The target is UPF0215 protein E6K14_02555, from Archaea.

Target sequence: MKSKSRFLGIDDAPFRFSDETVPIVGVVVQAPAYIEGVLTTLAEVDGHDATDRLAAMIRASRYRTGLAMVLLDGTAVGGFNVVDVDALHLSIGRPVLTVTRRKPDLAAMERALRRRFDDWEERLGVIRRHDVESIRTKHGTLWVTYAGASASEVREAVGLTTVRGVLPEPLRVAHLIAAGIMRGESRGRA

Starting minibinder sequence: MTEEEFVDKRVEKLREEAKSIPDDEIKMYNYSDEKGYFLEKIMEGIISMEMYDKAMEKVVDIYLS

The two are predicted to dock like this:
Amino acid sequence: MKSKSRFLGIDDAPFRFSDETVPIVGVVVQAPAYIEGVLTTLAEVDGHDATDRLAAMIRASRYRTGLAMVLLDGTAVGGFNVVDVDALHLSIGRPVLTVTRRKPDLAAMERALRRRFDDWEERLGVIRRHDVESIRTKHGTLWVTYAGASASEVREAVGLTTVRGVLPEPLRVAHLIAAGIMRGESRGRA
Amino acid sequence: MTEEEFVDKRVEKLREEAKSIPDDEIKMYNYSDEKGYFLEKIMEGIISMEMYDKAMEKVVDIYLS
């Protein structure tokens, strides 16, 4: 990967489990930190549409073929709307990476899914398809799963996008924009 | 401890810490951290989804208001 590679970071906005939908923000960053664009979509809270919604958003954008990698904050958005990283990778033709700052606890995830969802086994099966790997960064340890890239490509992408903290810059900026959009939509008009 | 007491204790700590955070960018990061924290507490069975919604209303008030 080149130091000028483009990365898409994806995060969901603030939501309640009682909400029907949640806004999703994608931020295109040219490494290490230059913001090139912002993408948006919606997903159902605890639904099944995140993979398709993200794929459609990316395919419709002018950025798809130039992306070195798509980064997600965890394996789900909007609560337990699980993103199938294999399906997303195949749909957009680009590598997909999930990142968390804490090691996932799959036993706790299973218990939570079983308490809430009749289809818990299907949701968990998607998450379990990939073993979790750790990556040491200059700011701490990240826990990753990925599709469509080698472990060395993932480590390189994390290295190119690690700037201010543990989270890669595309995800850091996606967090900021997602939070900022919700403040503008709810606070200023009520 | 009840889920309500768990959330109240955490939120009180966050309100106190937030008094010394002037930077809106830092507040947005802290909001994101607490979203992840409370999602973990759902997975651990410490709080319900209903309690998460109540907790996050308070967290949004603290960091994004």
């Amino acid at each position: 990967m080149k130091s000028k590679s483009r990365f898409l970071g994806i995060d969901d906005a603030p939501f309640r489990f009682s909400d029907e939908t949640v806004p999703i923000v994608g931020v295109v960053v040219q490494a290490p930190a230059y913001i090139e664009g912002v993408l948006t979509t919606l997903a159902e809270v605890d639904g099944h549409d995140a993979t398709d919604r993200l794929a459609a958003m990316i395919r419709a954008s002018r950025y798809r073929t130039g992306l070195a990698m798509v980064l997600l904050d965890g394996t789900a958005v909007g609560g337990f709307n699980v993103v199938d990283v294999d399906a997303l990778h195949l749909s957009i033709g680009r590598p997909v990476l999930t990142v968390t700052r804490r090691k996932p606890d799959l036993a706790a995830m299973e218990r939570a899914l079983r308490r809430r969802f009749d289809d818990w086994e299907e949701r968990l099966g998607v998450i379990r398809r990939h073993d979790v790997e750790s990556i040491r960064t200059k700011h701490g340890t990240l826990w990753v799963t990925y599709a469509g890239a080698s472990a060395s490509e993932v480590r390189e992408a994390v290295g190119l996008t690690t700037v201010r903290g543990v989270l890669p810059e595309p995800l850091r900026v996606a967090h900021l924009i997602a939070a900022g959009i919700m403040r503008g939509e709810s606070r200023g008009r009520a | 401890m009840t889920e309500e007491e768990f959330v109240d204790k955490r939120v009180e700590k966050l309100r106190e810490e937030a008094k010394s955070i002037p930077d809106d960018e830092i507040k947005m990061y802290n909001y994101s951290d607490e979203k992840g924290y409370f999602l973990e507490k759902i997975m651990e069975g410490i709080i319900s989804m209903e309690m998460y919604d109540k907790a996050m209303e308070k967290v949004v008030d603290i960091y994004l208001s």

All structures and changes in binding described here are computer predictions, not laboratory measurements.

The first trial is Glu57→Asp, in the binder's third helix, where the glutamate forms a salt bridge with target Arg16. The result is a predicted gain. Aspartate keeps the bridge, and binder Asp24 picks up another with target Arg183. The shorter side chain may hold the charge pair with less flexibility, though the contacts leave the cause uncertain. This design becomes the baseline, the best so far, on which the next mutation is made.

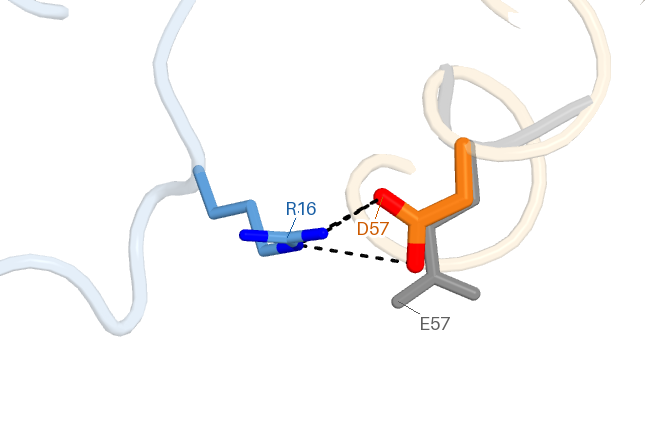
Glu57→Asp beside target Arg16, with the old side chain in gray, the new one in orange and target residues in blue. Dashes in these pictures mark polar contacts in a single prediction; the description keeps to bonds found in a majority of the models.

Asp53→Leu alters the same helix. The aspartate rests against target Arg16 and Phe17 and hydrogen bonds to the backbone of Phe17 and Ser18, as well as to the Ser18 side chain. A large predicted loss follows, and the binder can no longer be placed reliably. Leucine is similar in shape but cannot accept hydrogen bonds, so it probably leaves the polar groups of this target loop unsatisfied.

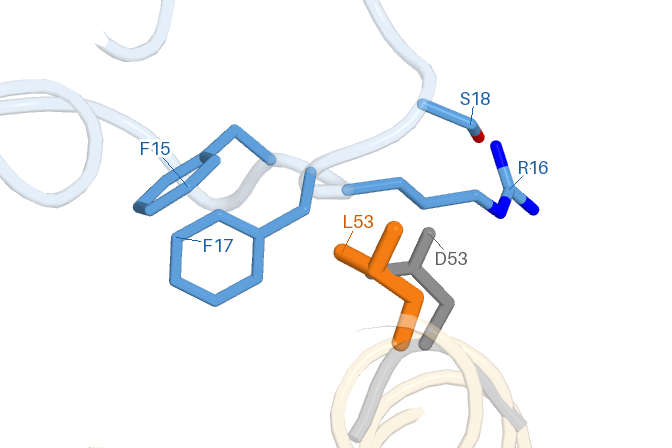
Asp53→Leu overlaid on the baseline pose, with target Phe15, Arg16, Phe17 and Ser18.

Met49→Pro replaces a third-helix residue that lies against target Phe17, Phe80 and Arg116. Predicted binding is essentially unchanged. Proline retains the Phe17 and Arg116 contacts but gives up Phe80, which suggests that methionine's full reach is unnecessary. The baseline keeps Met49.

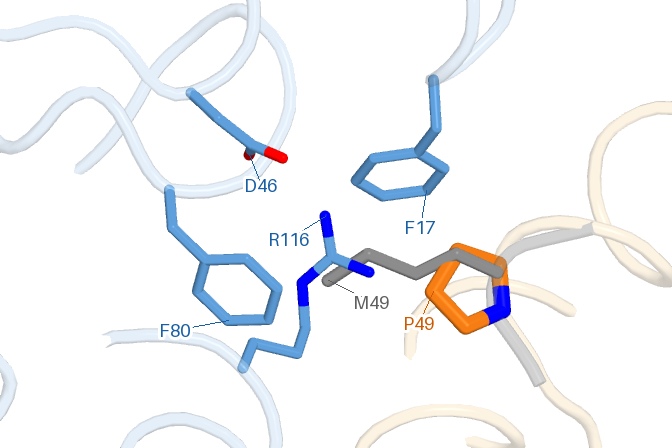
Met49→Pro with target Phe17, Asp46, Phe80 and Arg116.

Asp53→His returns to the aspartate that hydrogen bonds to target Phe17 and Ser18. The predicted loss is large, with no dependable pose for the complex. Histidine can form hydrogen bonds, but its bulkier, mostly neutral ring is probably a poor substitute for a compact carboxylate facing backbone amides.

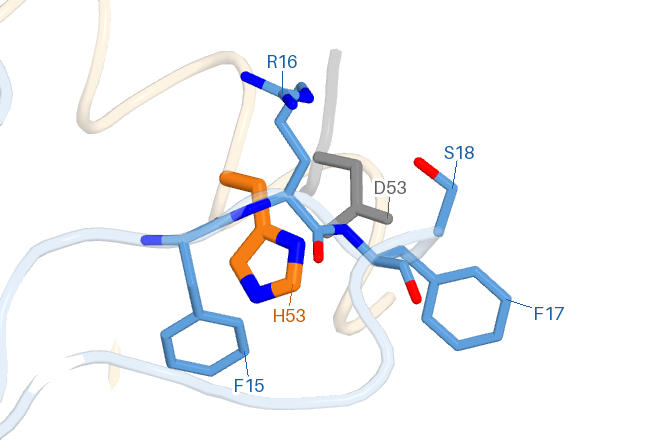
Asp53→His with target Phe15, Arg16, Phe17 and Ser18.

The next trial, Ser32→Asn/Met43→Ile, changes the binder's second helix. Ser32 only grazes target His175, while Met43 sits against Ala108, Met109 and Ala112 on a target helix. Together the mutations give a predicted gain. Asn32 lies against His175 and hydrogen bonds to it. Ile43 contacts Phe80, Ala108 and Met109, and neighboring binder Ile42 now reaches Phe80 too. The amide's longer polar reach and the branched side chain's hydrophobic fit are both plausible contributors, but neither is tested alone. Both enter the baseline.

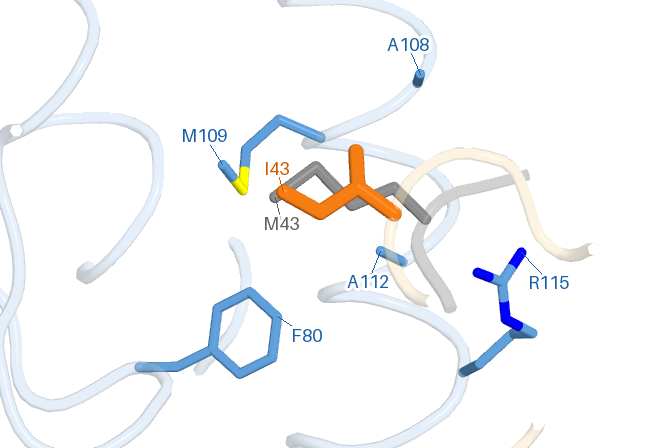
Met43→Ile with target Phe80, Ala108, Met109, Ala112 and Arg115.

Lys35→Glu/Ile42→Gly also falls in the second helix. Lys35 forms salt bridges with target Asp11 and Asp12 and hydrogen bonds to the Asp12 backbone. Ile42 nestles against target Phe17 and Phe80, and its backbone hydrogen bonds to Arg115. The pair brings a large predicted loss and leaves the binder's position unresolved. Glutamate would put negative charge beside the aspartates, while glycine would remove hydrophobic contact and could loosen the helix. Either might be responsible.

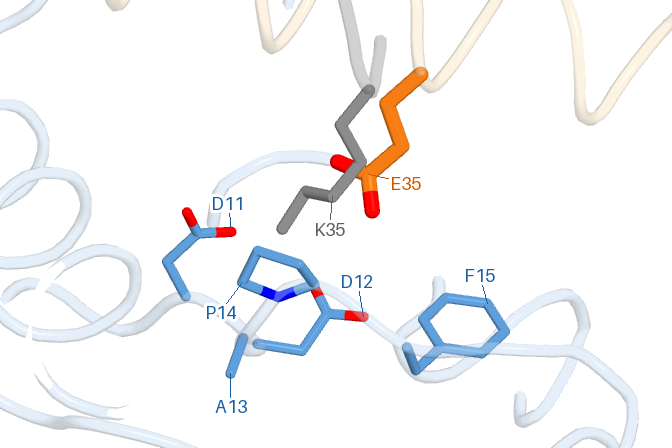
Lys35→Glu with target Asp11, Asp12, Ala13, Pro14 and Phe15.

Asp53→Glu lengthens the side chain bonded to target Phe17 and Ser18 by one methylene while preserving its charge. This produces a large predicted loss, and no trustworthy pose emerges. Charge alone is evidently insufficient. Taken with leucine and histidine, the result suggests that the loop needs a carboxylate at just the distance aspartate provides.

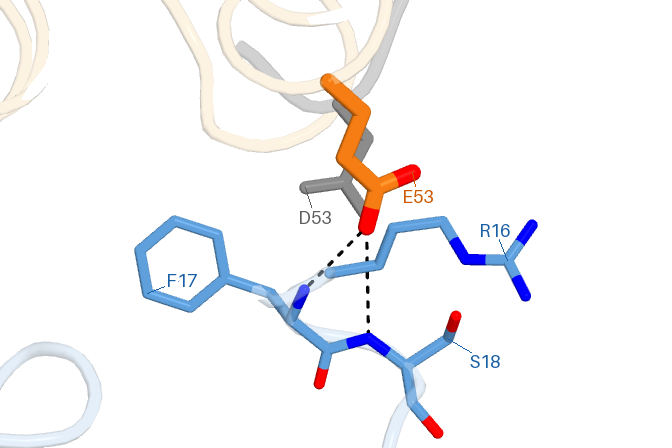
Asp53→Glu with target Arg16, Phe17 and Ser18.

Asp24→Ser changes a second-helix residue that, in the current baseline, has no persistent contact with the target. The prediction hardly moves. Serine brushes target Arg183, and binder Asn32 adds a hydrogen bond to the His175 backbone without evident benefit. Position 24 appears peripheral, and the baseline retains aspartate.

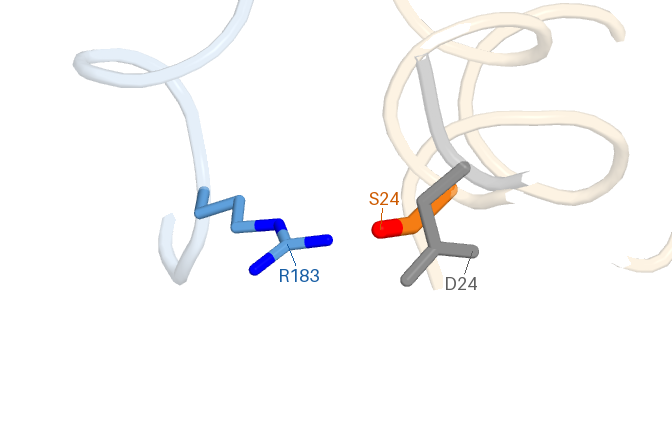
Asp24→Ser near target Arg183.

Asn32→Tyr exchanges the amide that touches and hydrogen bonds to target His175 for an aromatic ring. The outcome is a predicted loss. Tyrosine still lies against His175, but the hydrogen bond disappears. A small polar group seems to suit this site better than extra bulk, so Asn32 stays.

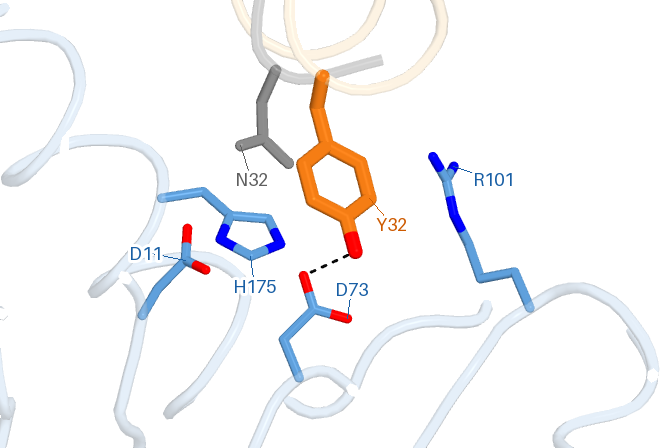
Asn32→Tyr with target Asp11, Asp73, Arg101 and His175.

Ile43→Val trims the side chain that meets target Phe80, Ala108 and Met109. No appreciable change in binding is predicted. Valine reaches the same residues, so this hydrophobic patch apparently accepts either branched side chain. Isoleucine remains in the baseline.

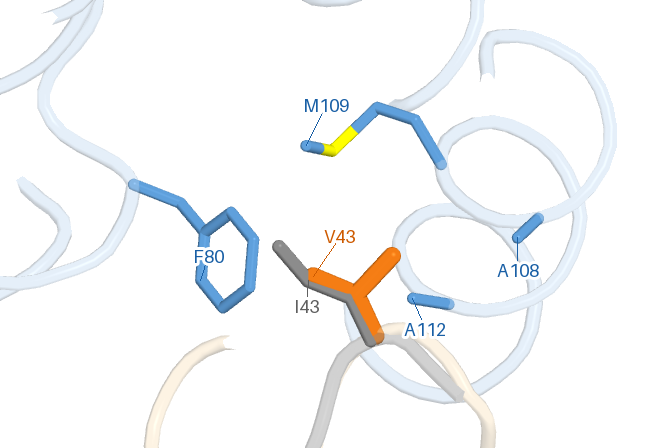
Ile43→Val with target Phe80, Ala108, Met109 and Ala112.

Asp57→Lys reverses the charge of the residue paired with target Arg16. A large predicted loss results. Lysine finds no lasting partner on the target, and its positive charge probably repels the arginine. Both acidic residues tried here form the salt bridge, which points to negative charge as the main requirement. The baseline keeps Asp57.

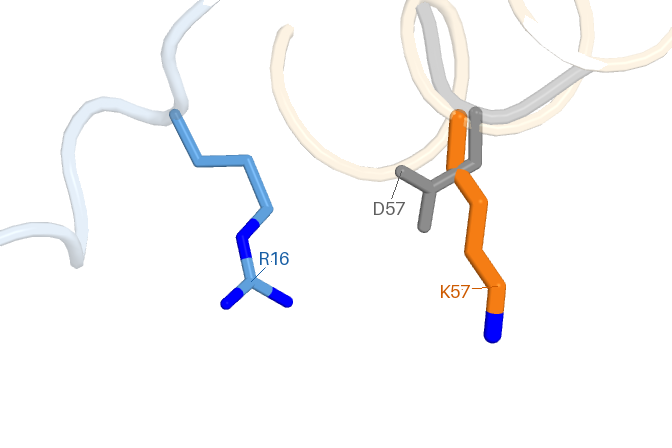
Asp57→Lys near target Arg16.

Asn32→Leu/Asp53→Glu combines mutations in the second and third helices, at the asparagine bonded to target His175 and the aspartate bonded to Phe17 and Ser18. The predicted loss is large, and the complex has no reliable arrangement. Leucine cannot supply asparagine's side-chain hydrogen bond, but Asp53→Glu has this effect by itself, so the trial says little about Leu32.

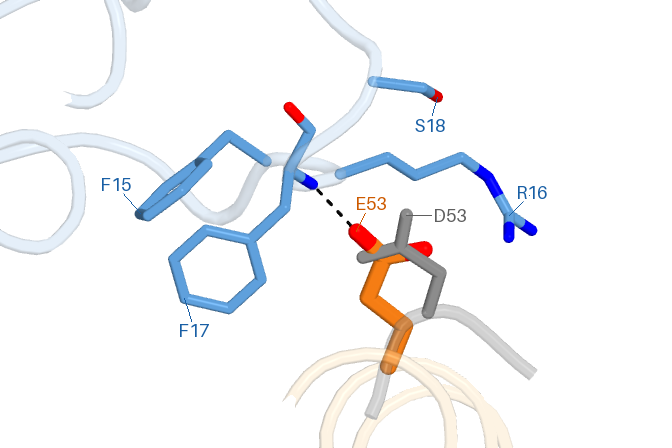
Asp53→Glu, from the double mutant, with target Phe15, Arg16, Phe17 and Ser18.

Met49→Ile puts a branched side chain in place of the methionine touching target Phe17, Phe80 and Arg116. Predicted binding stays about level. Like proline, isoleucine keeps Phe17 and Arg116 and lets go of Phe80, reinforcing the view that several nonpolar shapes will serve. Met49 is retained.

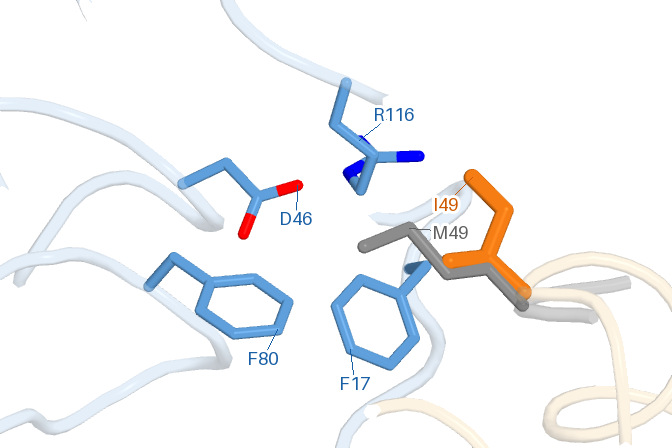
Met49→Ile with target Phe17, Asp46, Phe80 and Arg116.

Val60→Glu introduces a charge in the third helix, where valine makes only glancing contact with target Met182. It yields a large predicted gain. Glu60 forms a salt bridge with target Arg16 and a hydrogen bond with Ser186. Elsewhere, binder Tyr31 now hydrogen bonds to Arg16, Tyr29 settles against His175, and Asn32 hydrogen bonds to the Asp12 backbone. The long acidic side chain reaches polar partners that valine cannot use, and by linking the Arg16 loop to the Ser186 helix it may seat the whole binder better. This design becomes the baseline.

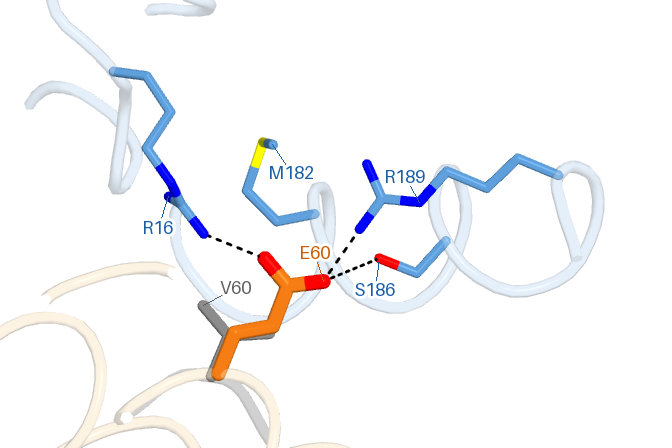
Val60→Glu with target Arg16, Met182, Ser186 and Arg189.

Glu60→Ala removes the carboxylate that engages target Arg16 and Ser186. The result is a large predicted loss. Alanine makes no consistent contact, and the interactions just gained by binder Tyr29, Tyr31 and Asn32 vanish, although binder Met28 now touches target Leu176. The benefit of glutamate therefore seems to come from its own interactions rather than from the removal of valine. Glu60 stays.

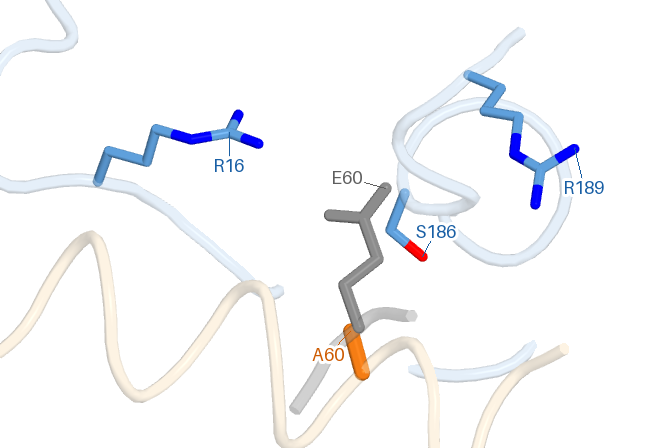
Glu60→Ala with target Arg16, Ser186 and Arg189.

Glu40→Ala removes a carboxylate from the second helix, where glutamate lies along target Arg102 and forms a salt bridge with it. There is little predicted change. Alanine only skims Arg102, so the bridge appears dispensable, perhaps because water competes well for these charges. The baseline is unaltered.

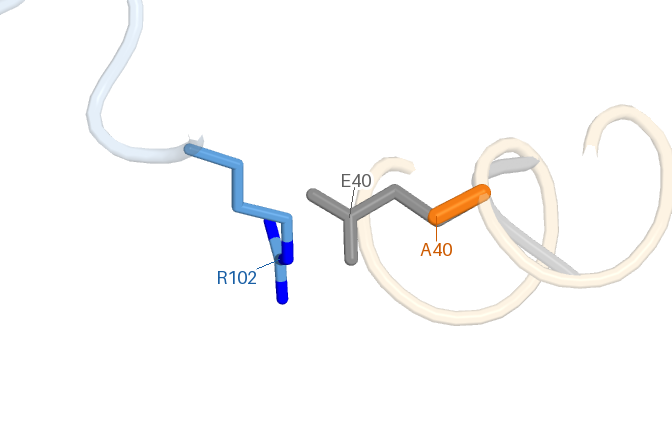
Glu40→Ala beside target Arg102.

Glu40→Asp shortens the same partner of target Arg102 while keeping its charge. The effect on predicted binding is negligible. Aspartate preserves the salt bridge but loses the close packing. With alanine also tolerated, neither length nor charge seems to matter much here, and Glu40 is kept.

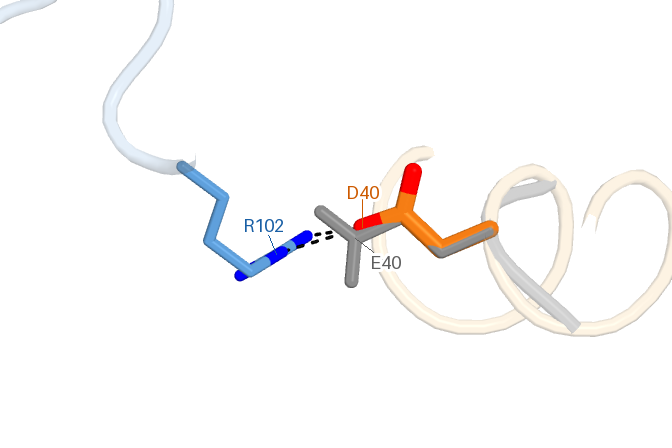
Glu40→Asp beside target Arg102.

The best design overall is the one from the Val60→Glu trial. It carries Ser32→Asn/Met43→Ile/Glu57→Asp/Val60→Glu, has a confidently modelled interface, and shows a large predicted gain over the starting minibinder.

Final sequence: MTEEEFVDKRVEKLREEAKSIPDDEIKMYNYNDEKGYFLEKIIEGIISMEMYDKAMDKVEDIYLS

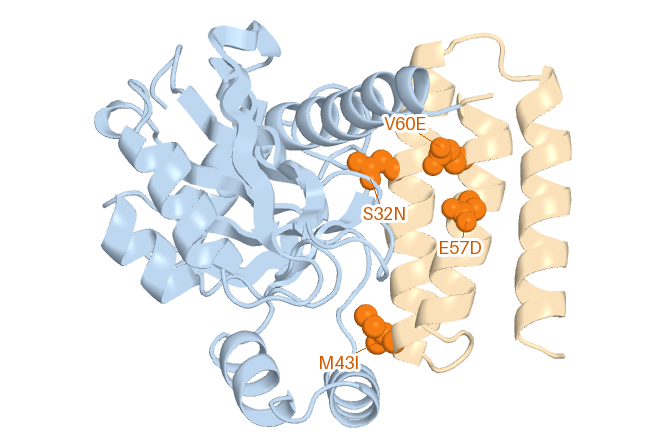
The final complex, with the target in pale blue, the binder in pale orange and the side chains that differ from the start as orange spheres.

Against this target, the predictions above all favor acidic side chains on the binder's third helix, facing the target loop from Arg16 to Ser18. Position 53 calls for aspartate to hydrogen bond with the loop, position 57 for an acid, preferably aspartate, to pair with Arg16, and position 60 for glutamate to reach both Arg16 and Ser186. On the second helix, they favor asparagine at 32 beside target His175 and a branched hydrophobic residue at 43 against Phe80, Ala108 and Met109. Binder Lys35, facing Asp11 and Asp12, and Ile42, against Phe17 and Phe80, are best preserved, although they are only tested together. Binder positions 24, 40 and 49 tolerate the substitutions tried. The changes to avoid are replacing Asp53, even with glutamate, placing a positive charge at 57, putting a small nonpolar residue at 60, and exchanging the amide at 32 for a bulky ring.